Engineer: The target is a bacterial PIN-family toxin from a toxin-antitoxin system. The site spans several helices and adjoining loops, and the binder is a nanobody.

Target sequence: MVRRVVFDTNIFLSAFIFGGNPEKLFELARVKRIHLFTSPSILAEFADRLRDKFGWSEEDIVEAIRTVGYSSELVKPTQRLAVLEDDPDNRILECAVEVEAKFIVSGDRHLLRLGKYQGIEIISATELLSKIEG

Starting nanobody: QVQLVESGGALVQPGGSLRLSCAASGFTSSNHVLRWYRQAPGKEREWVATIVYYGDLLAYEDSVKGRFTISRDDARNTVYLQMNSLKPEDTAVYYCAKLRIRRSGRPLYFSWGQGTQVTVSS

The two are predicted to dock like this:
Amino acid sequence: MVRRVVFDTNIFLSAFIFGGNPEKLFELARVKRIHLFTSPSILAEFADRLRDKFGWSEEDIVEAIRTVGYSSELVKPTQRLAVLEDDPDNRILECAVEVEAKFIVSGDRHLLRLGKYQGIEIISATELLSKIEG
Amino acid sequence: QVQLVESGGALVQPGGSLRLSCAASGFTSSNHVLRWYRQAPGKEREWVATIVYYGDLLAYEDSVKGRFTISRDDARNTVYLQMNSLKPEDTAVYYCAKLRIRRSGRPLYFSWGQGTQVTVSS
């Protein structure tokens, strides 16, 4: 079965901006080798970061959101979590819980330190790529 | 339409240096992101370095950090990859790519040139 995966916002940013393993993972989502889920809250944070930190135009941001939408399934979590002090990280957990994800992919130390939440493994992009090819 | 032309590849001895150029035309967008990739014989294309024009943000693949430097010349609309302390494992065809988001949801990057061959051998 195709694994259900949620990316934190920084994985999307890395895929679109810098490249490397996040870019490889996003390509796997595009070709349906992983089943990527996201939410309006995650997409909003992604858009804000593209605008505020990287200076992208609204037109380019809209195209980036469409590109993510083509490669993922949008869900609206029904449960609001307050597990972590960093509130945007709670939006990642909510999405993953909603879809019973196998993995959360993150480069964030706080999420990675949690390690697992309700059976959902929190791992790096490198680690997930290793599992897909292994 | 964006066109990218790589140049500067050559045969060099281990420890040598090369400067690759990526001449770009057809864009002036504020979202300039240029990447260098390389592909060795029989291997998959791998990411090498990225420059984000907004804020001059740079990133490098671990195996080239400290040896390779990416830079730009806005007057010539050109991005450079300075490669120092070259090793046989750096032998590859080097490509530059401009990132562009397509309406259709196609891949993140826009175009690849023909590449420029770098060969490091004694």
């Amino acid at each position: 079965m195709v694994r259900r995966v949620v990316f934190d916002t920084n994985i999307f940013l890395s895929a679109f901006i810098f490249g490397g393993n996040p870019e490889k993972l996003f390509e796997l989502a595009r070709v349906k080798r992983i089943h990527l889920f996201t939410s309006p809250s995650i997409l909003a944070e992604f858009a804000d970061r593209l605008r505020d930190k990287f200076g992208w135009s609204e037109e380019d941001i809209v195209e980036a959101i469409r590109t993510v939408g083509y490669s993922s399934e949008l869900v609206k979590p029904t449960q609001r979590l307050a597990v972590l002090e960093d509130d945007p990280d709670n939006r990642i957990l909510e999405c993953a819980v909603e879809v019973e994800a196998k993995f959360i992919v993150s480069g964030d130390r706080h999420l990675l330190r949690l390690g697992k939440y309700q059976g959902i493994e929190i791992i790096s992009a490198t680690e997930l790529l290793s599992k897909i090819e292994g | 339409q964006v066109q990218l032309v790589e140049s500067g590849g050559a045969l060099v001895q281990p420890g040598g240096s090369l400067r690759l150029s990526c001449a770009a035309s057809g864009f002036t967008s504020s979202n300039h992101v240029l990447r260098w990739y390389r592909q060795a014989p029989g291997k998959e294309r791998e990411w090498v370095a990225t420059i984000v024009y907004y804020g001059d943000l740079l990133a490098y693949e671990d195996s080239v950090k400290g040896r390779f430097t990416i830079s730009r010349d806005d007057a010539r609309n050109t991005v450079y990859l300075q490669m120092n302390s070259l090793k046989p494992e750096d032998t590859a065809v080097y490509y530059c790519a401009k990132l562009r988001i397509r309406r259709s949801g196609r891949p993140l990057y826009f175009s690849w040139g023909q590449g420029t061959q770098v060969t490091v051998s004694s």

Analyst: All structures and outcomes here are computed predictions, not laboratory measurements. Numbering is sequential along each chain, without an antibody scheme. Each mutant is compared with the parent, the best design so far.

Engineer: In the binder's CDR2, Y54 rests against target K53, F54 and G55. Should Y54R be considered a gain-of-binding mutant?

Analyst: Yes, it is predicted to gain binding, and becomes the parent. Arginine still lies against target F54 and G55 and adds a hydrogen bond to the K53 backbone. That may outweigh binder N31 losing its bond to target D60.

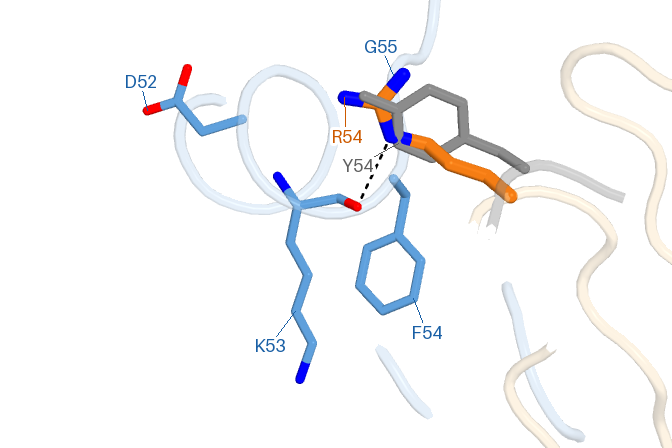
Y54R beside target K53, F54 and G55, with the old side chain gray, the new one orange and target residues blue. Here and below, any dashes link polar atoms that lie close in one sampled model; some don't hold up in repeat predictions, and the text doesn't count them.

Engineer: In CDR3, R106 only grazes target T67 and Y70. What does R106S do to binding?

Analyst: Nothing notable; predicted binding holds steady, and the parent stays. Serine brushes target R30, T67 and Y70, so neither side chain seems to contribute much here.

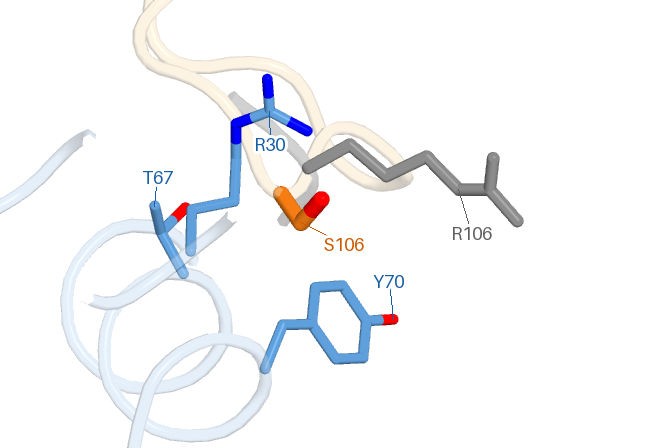
R106S near target R30, T67 and Y70.

Engineer: R35 in CDR1 hydrogen-bonds to the target backbone at A15, F16 and I17, leans on F18 and forms a salt bridge with E23. Is R35V the better binder?

Analyst: No, it is predicted far worse, with no reliable placement on the target. Valine is short, uncharged and has no side-chain donors, so it presumably cannot sustain that network.

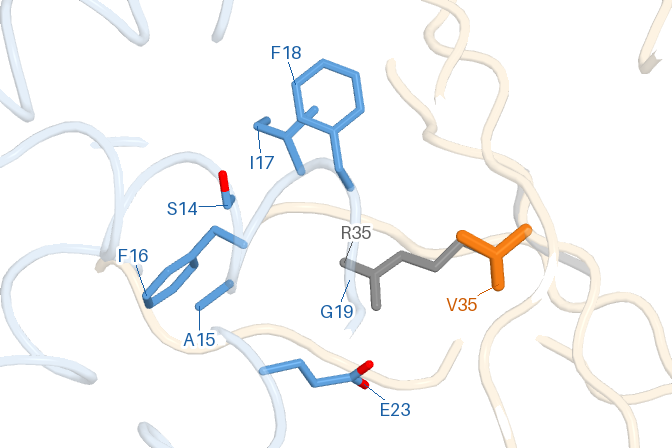
R35V overlaid on the parent's pose, near target A15 to F18 and E23.

Engineer: T50 in CDR2 contacts target F18 and hydrogen-bonds to its backbone. Would you expect T50V to help engagement?

Analyst: No, it should hinder engagement severely, and no convincing complex emerges. Valine has nearly threonine's shape but replaces its hydroxyl with a methyl, which points to the lost hydrogen bond.

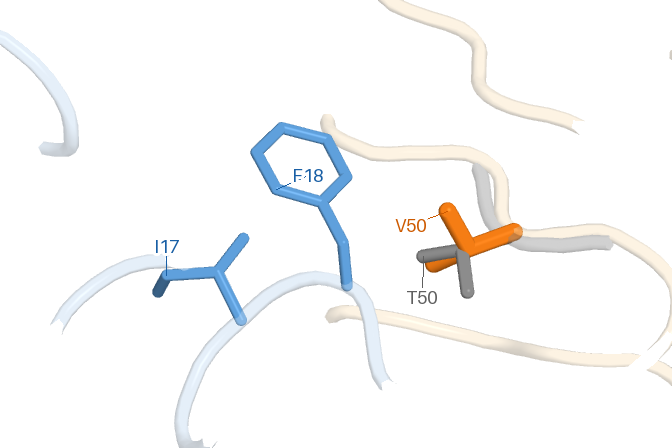
T50V overlaid on the parent's pose, beside target I17 and F18.

Engineer: Back at binder R35, with its bonds to the target backbone and E23, which way does R35I shift affinity?

Analyst: Downward; predicted affinity drops sharply, and the binding position becomes uncertain. A larger hydrophobic side chain apparently cannot replace the polar contacts either.

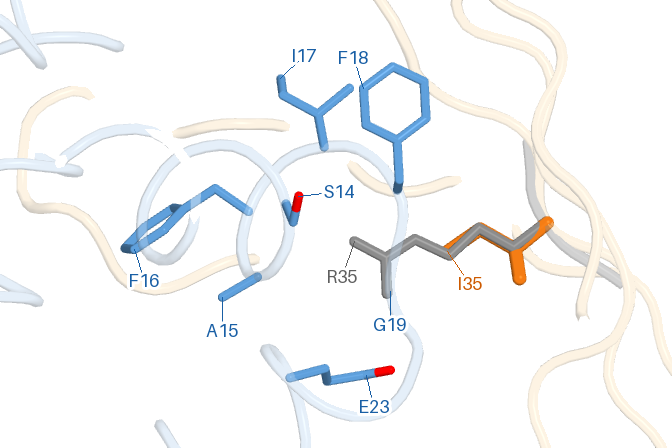
R35I overlaid on the parent's pose, near target A15 to F18 and E23.

Engineer: Binder R54 bonds to the target K53 backbone, while its CDR2 neighbour L57 touches target F18 and F54. How do you rate R54A with L57F for affinity?

Analyst: Negative, by prediction. Alanine scarcely reaches target F54 and G55, while phenylalanine meets K53 and F54 but leaves F18. Either the missing bond or the shifted packing could be responsible.

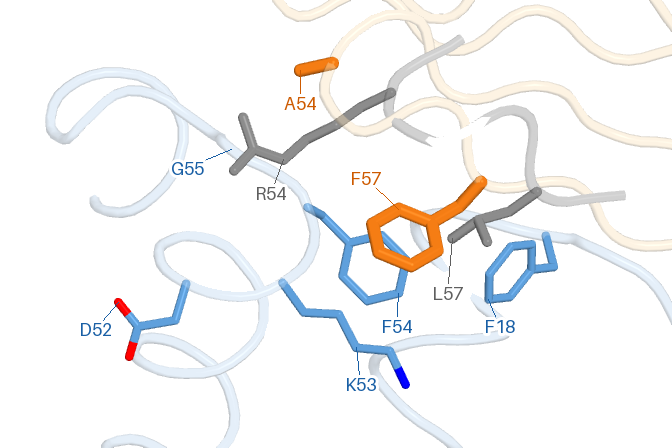
R54A and L57F with target F18, K53, F54 and G55.

Engineer: I101 in CDR3 sits against target W56 and E63. Does I101A count as a gain of binding?

Analyst: No, it is predicted to lose binding. Alanine keeps no consistent contact, and binder R54 loses its bond to target K53. Isoleucine's bulk probably helps seat the nanobody.

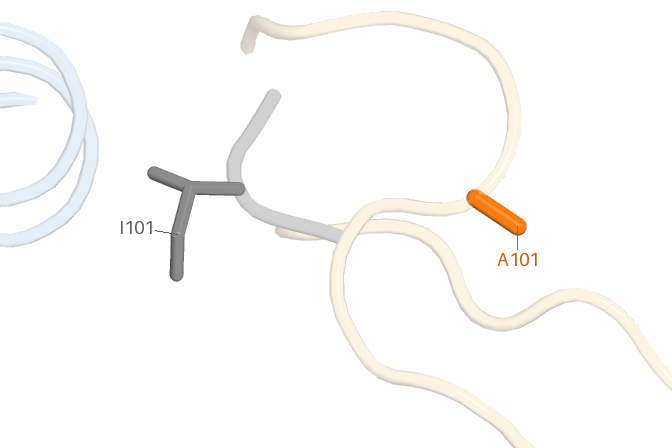
I101A, with the parent overlaid on the mutant's pose.

Engineer: Binder R35 holds the target backbone and E23, and L108 in CDR3 touches target F16. What do R35A and L108Y together do to binding?

Analyst: They greatly weaken predicted binding, leaving no dependable pose. The other R35 mutants suggest that losing arginine is enough, so the tyrosine cannot be judged.

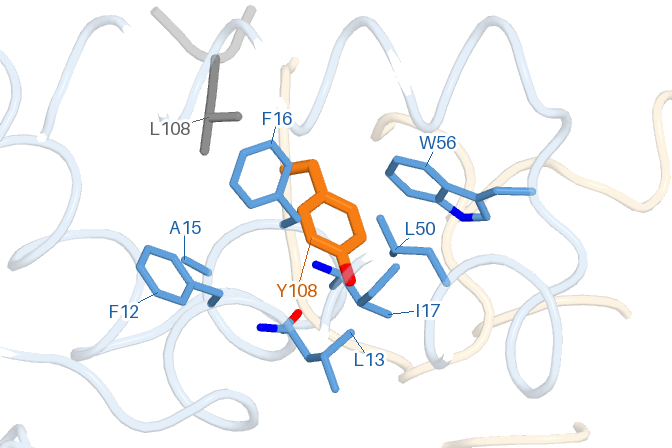
L108Y overlaid on the parent's pose, near target F16, I17 and W56.

Engineer: Binder R54 lies along target F54 and G55 while bonding to the K53 backbone. Is R54S predicted to bind better?

Analyst: No, predicted worse. Serine makes no lasting contact, binder V52 and L57 come off target F18, and L57 picks up target K53. Serine can donate a hydrogen bond, but probably lacks the reach.

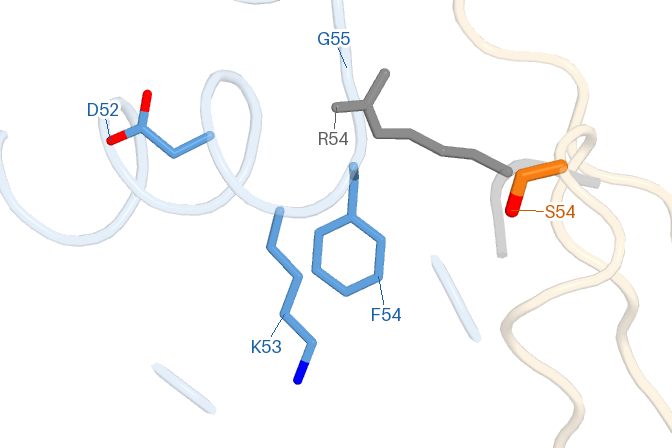
R54S beside target D52 to G55.

Engineer: Would you expect R35G, at the binder position that bonds to target A15, F16, I17 and E23, to help engagement?

Analyst: No, it should hinder it badly, and the nanobody finds no clear placement. Glycine removes the side chain altogether, so the shared problem seems to be arginine's absence rather than crowding.

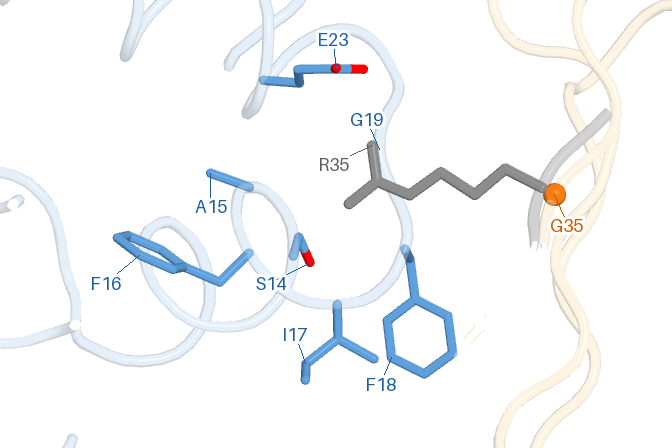
R35G overlaid on the parent's pose, near target A15 to F18 and E23.

Engineer: In this parent, R103 of CDR3 only skims target E63 and R66. Which way does R103D shift affinity?

Analyst: Neither direction; predicted affinity is about the same, and the parent stays. Aspartate just brushes target E63. Tolerance of a charge reversal suggests that this contact is peripheral.

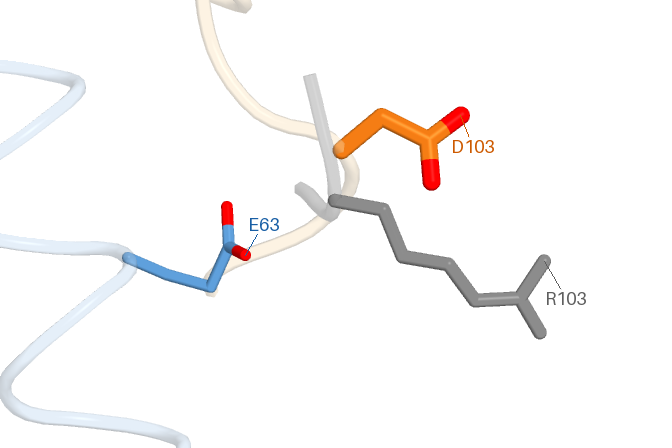
R103D near target E63.

Engineer: Binder T50 touches target F18 and bonds to its backbone. Rate T50I for affinity.

Analyst: Strongly negative in the prediction, with no trustworthy pose. Isoleucine adds bulk, but the smaller valine also fares badly, so the missing hydroxyl is the likelier cause.

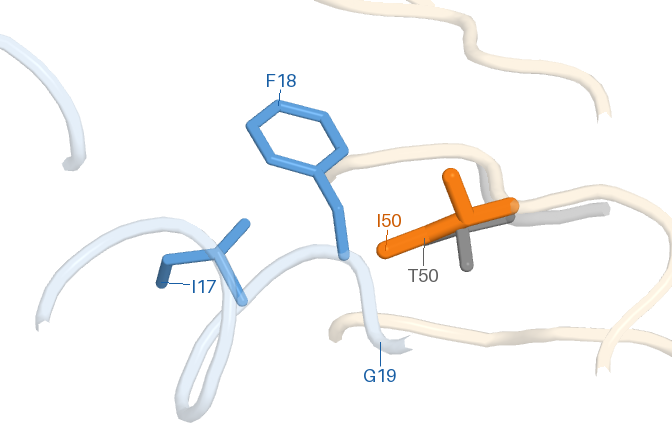
T50I overlaid on the parent's pose, beside target I17, F18 and G19.

Engineer: F110 in CDR3 has only glancing contact with target E23. Should F110L be considered a gain-of-binding mutant?

Analyst: Yes, it gains predicted binding and becomes the parent. Leucine still hardly touches target E23, but binder N31 regains its bond to target D60, which binder I101 now also contacts. The loop may settle differently; the local contacts do not explain the gain.

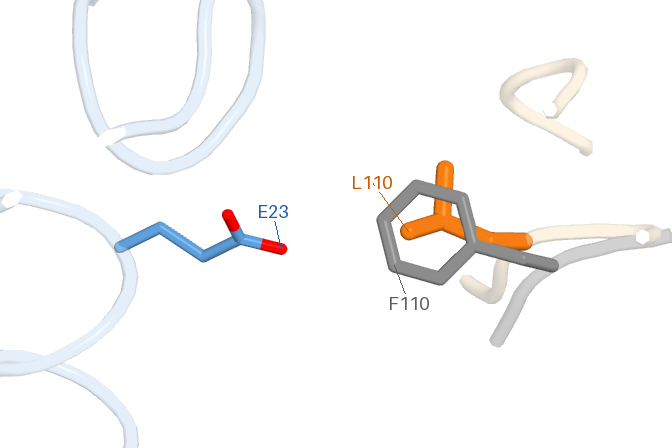
F110L near target E23.

Engineer: A59 in CDR2 nestles against target F18, and binder R103 grazes target E63. What do A59I and R103W do to binding?

Analyst: They weaken predicted binding severely. The nanobody adopts a different pose, with isoleucine against target L28, V31 and R33 and tryptophan making no stable contact. Isoleucine may be too large beside target F18, though neither mutation is tested alone.

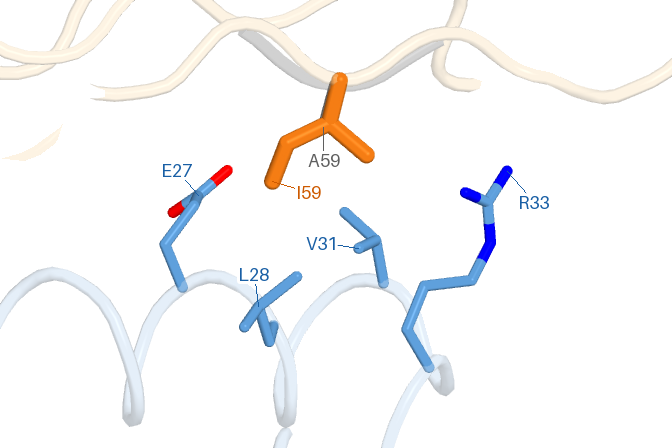
A59I with the parent overlaid on the mutant's pose, near target E27, L28, V31 and R33.

Engineer: L58 in CDR2 has no regular target contact, and G105 in CDR3 just reaches target R66. Is the mutant with L58T and G105A the better binder?

Analyst: Yes, predicted better, so both carry forward. Threonine brushes target F18, and alanine target Y70. Yet binder N31 and R35 lose their bonds to target D60 and A15 respectively, and binder R106 approaches the like-charged target R30. These contacts leave the gain unexplained, and neither mutation can take sole credit.

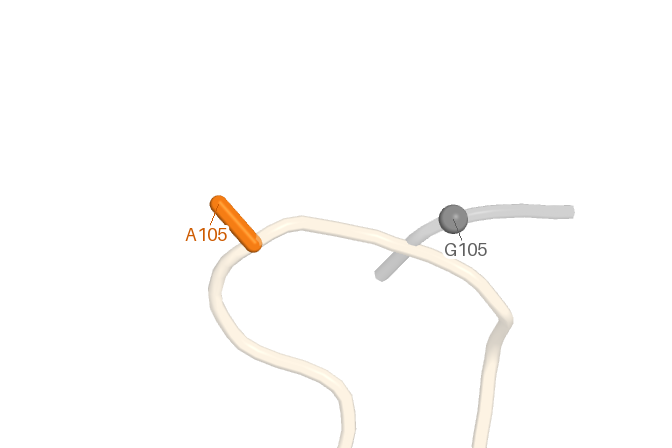
G105A, with the earlier binder overlaid on the mutant's pose.

Engineer: L108 in CDR3 rests on target F16. Would you expect L108I to help engagement?

Analyst: Yes, it is expected to help, and it is kept. Isoleucine retains target F16 and adds W56 and A64. With size unchanged, branching closer to the backbone probably fits this hydrophobic patch better.

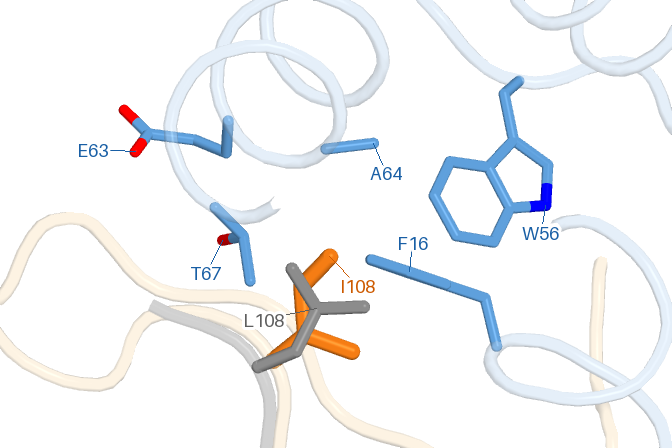
L108I among target F16, W56 and A64.

Engineer: Which design is best overall?

Analyst: That mutant, carrying Y54R, L58T, G105A, L108I and F110L. It is predicted to bind far better than the start, with a confidently modelled interface.

Final nanobody: QVQLVESGGALVQPGGSLRLSCAASGFTSSNHVLRWYRQAPGKEREWVATIVYRGDLTAYEDSVKGRFTISRDDARNTVYLQMNSLKPEDTAVYYCAKLRIRRSARPIYLSWGQGTQVTVSS

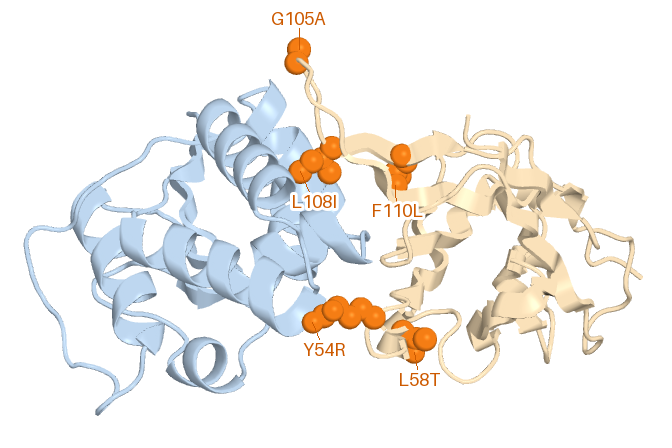
The final complex, with the target pale blue, the binder pale orange and side chains that differ from the start as orange spheres.

Engineer: What does this target want from a binder?

Analyst: The predictions favor hydrogen bonds to the target backbone from F16 to F18, supplied by binder R35, W47 and T50, with binder R35 and Y37 also engaging target E23. Binder W47, V52, L57 and a small A59 surround target F18. At binder position 54, a long donor like arginine suits the target K53 backbone. In CDR3, branched hydrophobic I101 and I108 together cover the patch around target F16 and W56, and leucine is preferred to phenylalanine at 110.

They disfavor removing the binder's arginine at 35 or hydroxyl at 50, shortening 54 or 101 and, less certainly, enlarging 59. Binder positions 103 and 106 tolerate the single mutations tried, although both form salt bridges in the final model.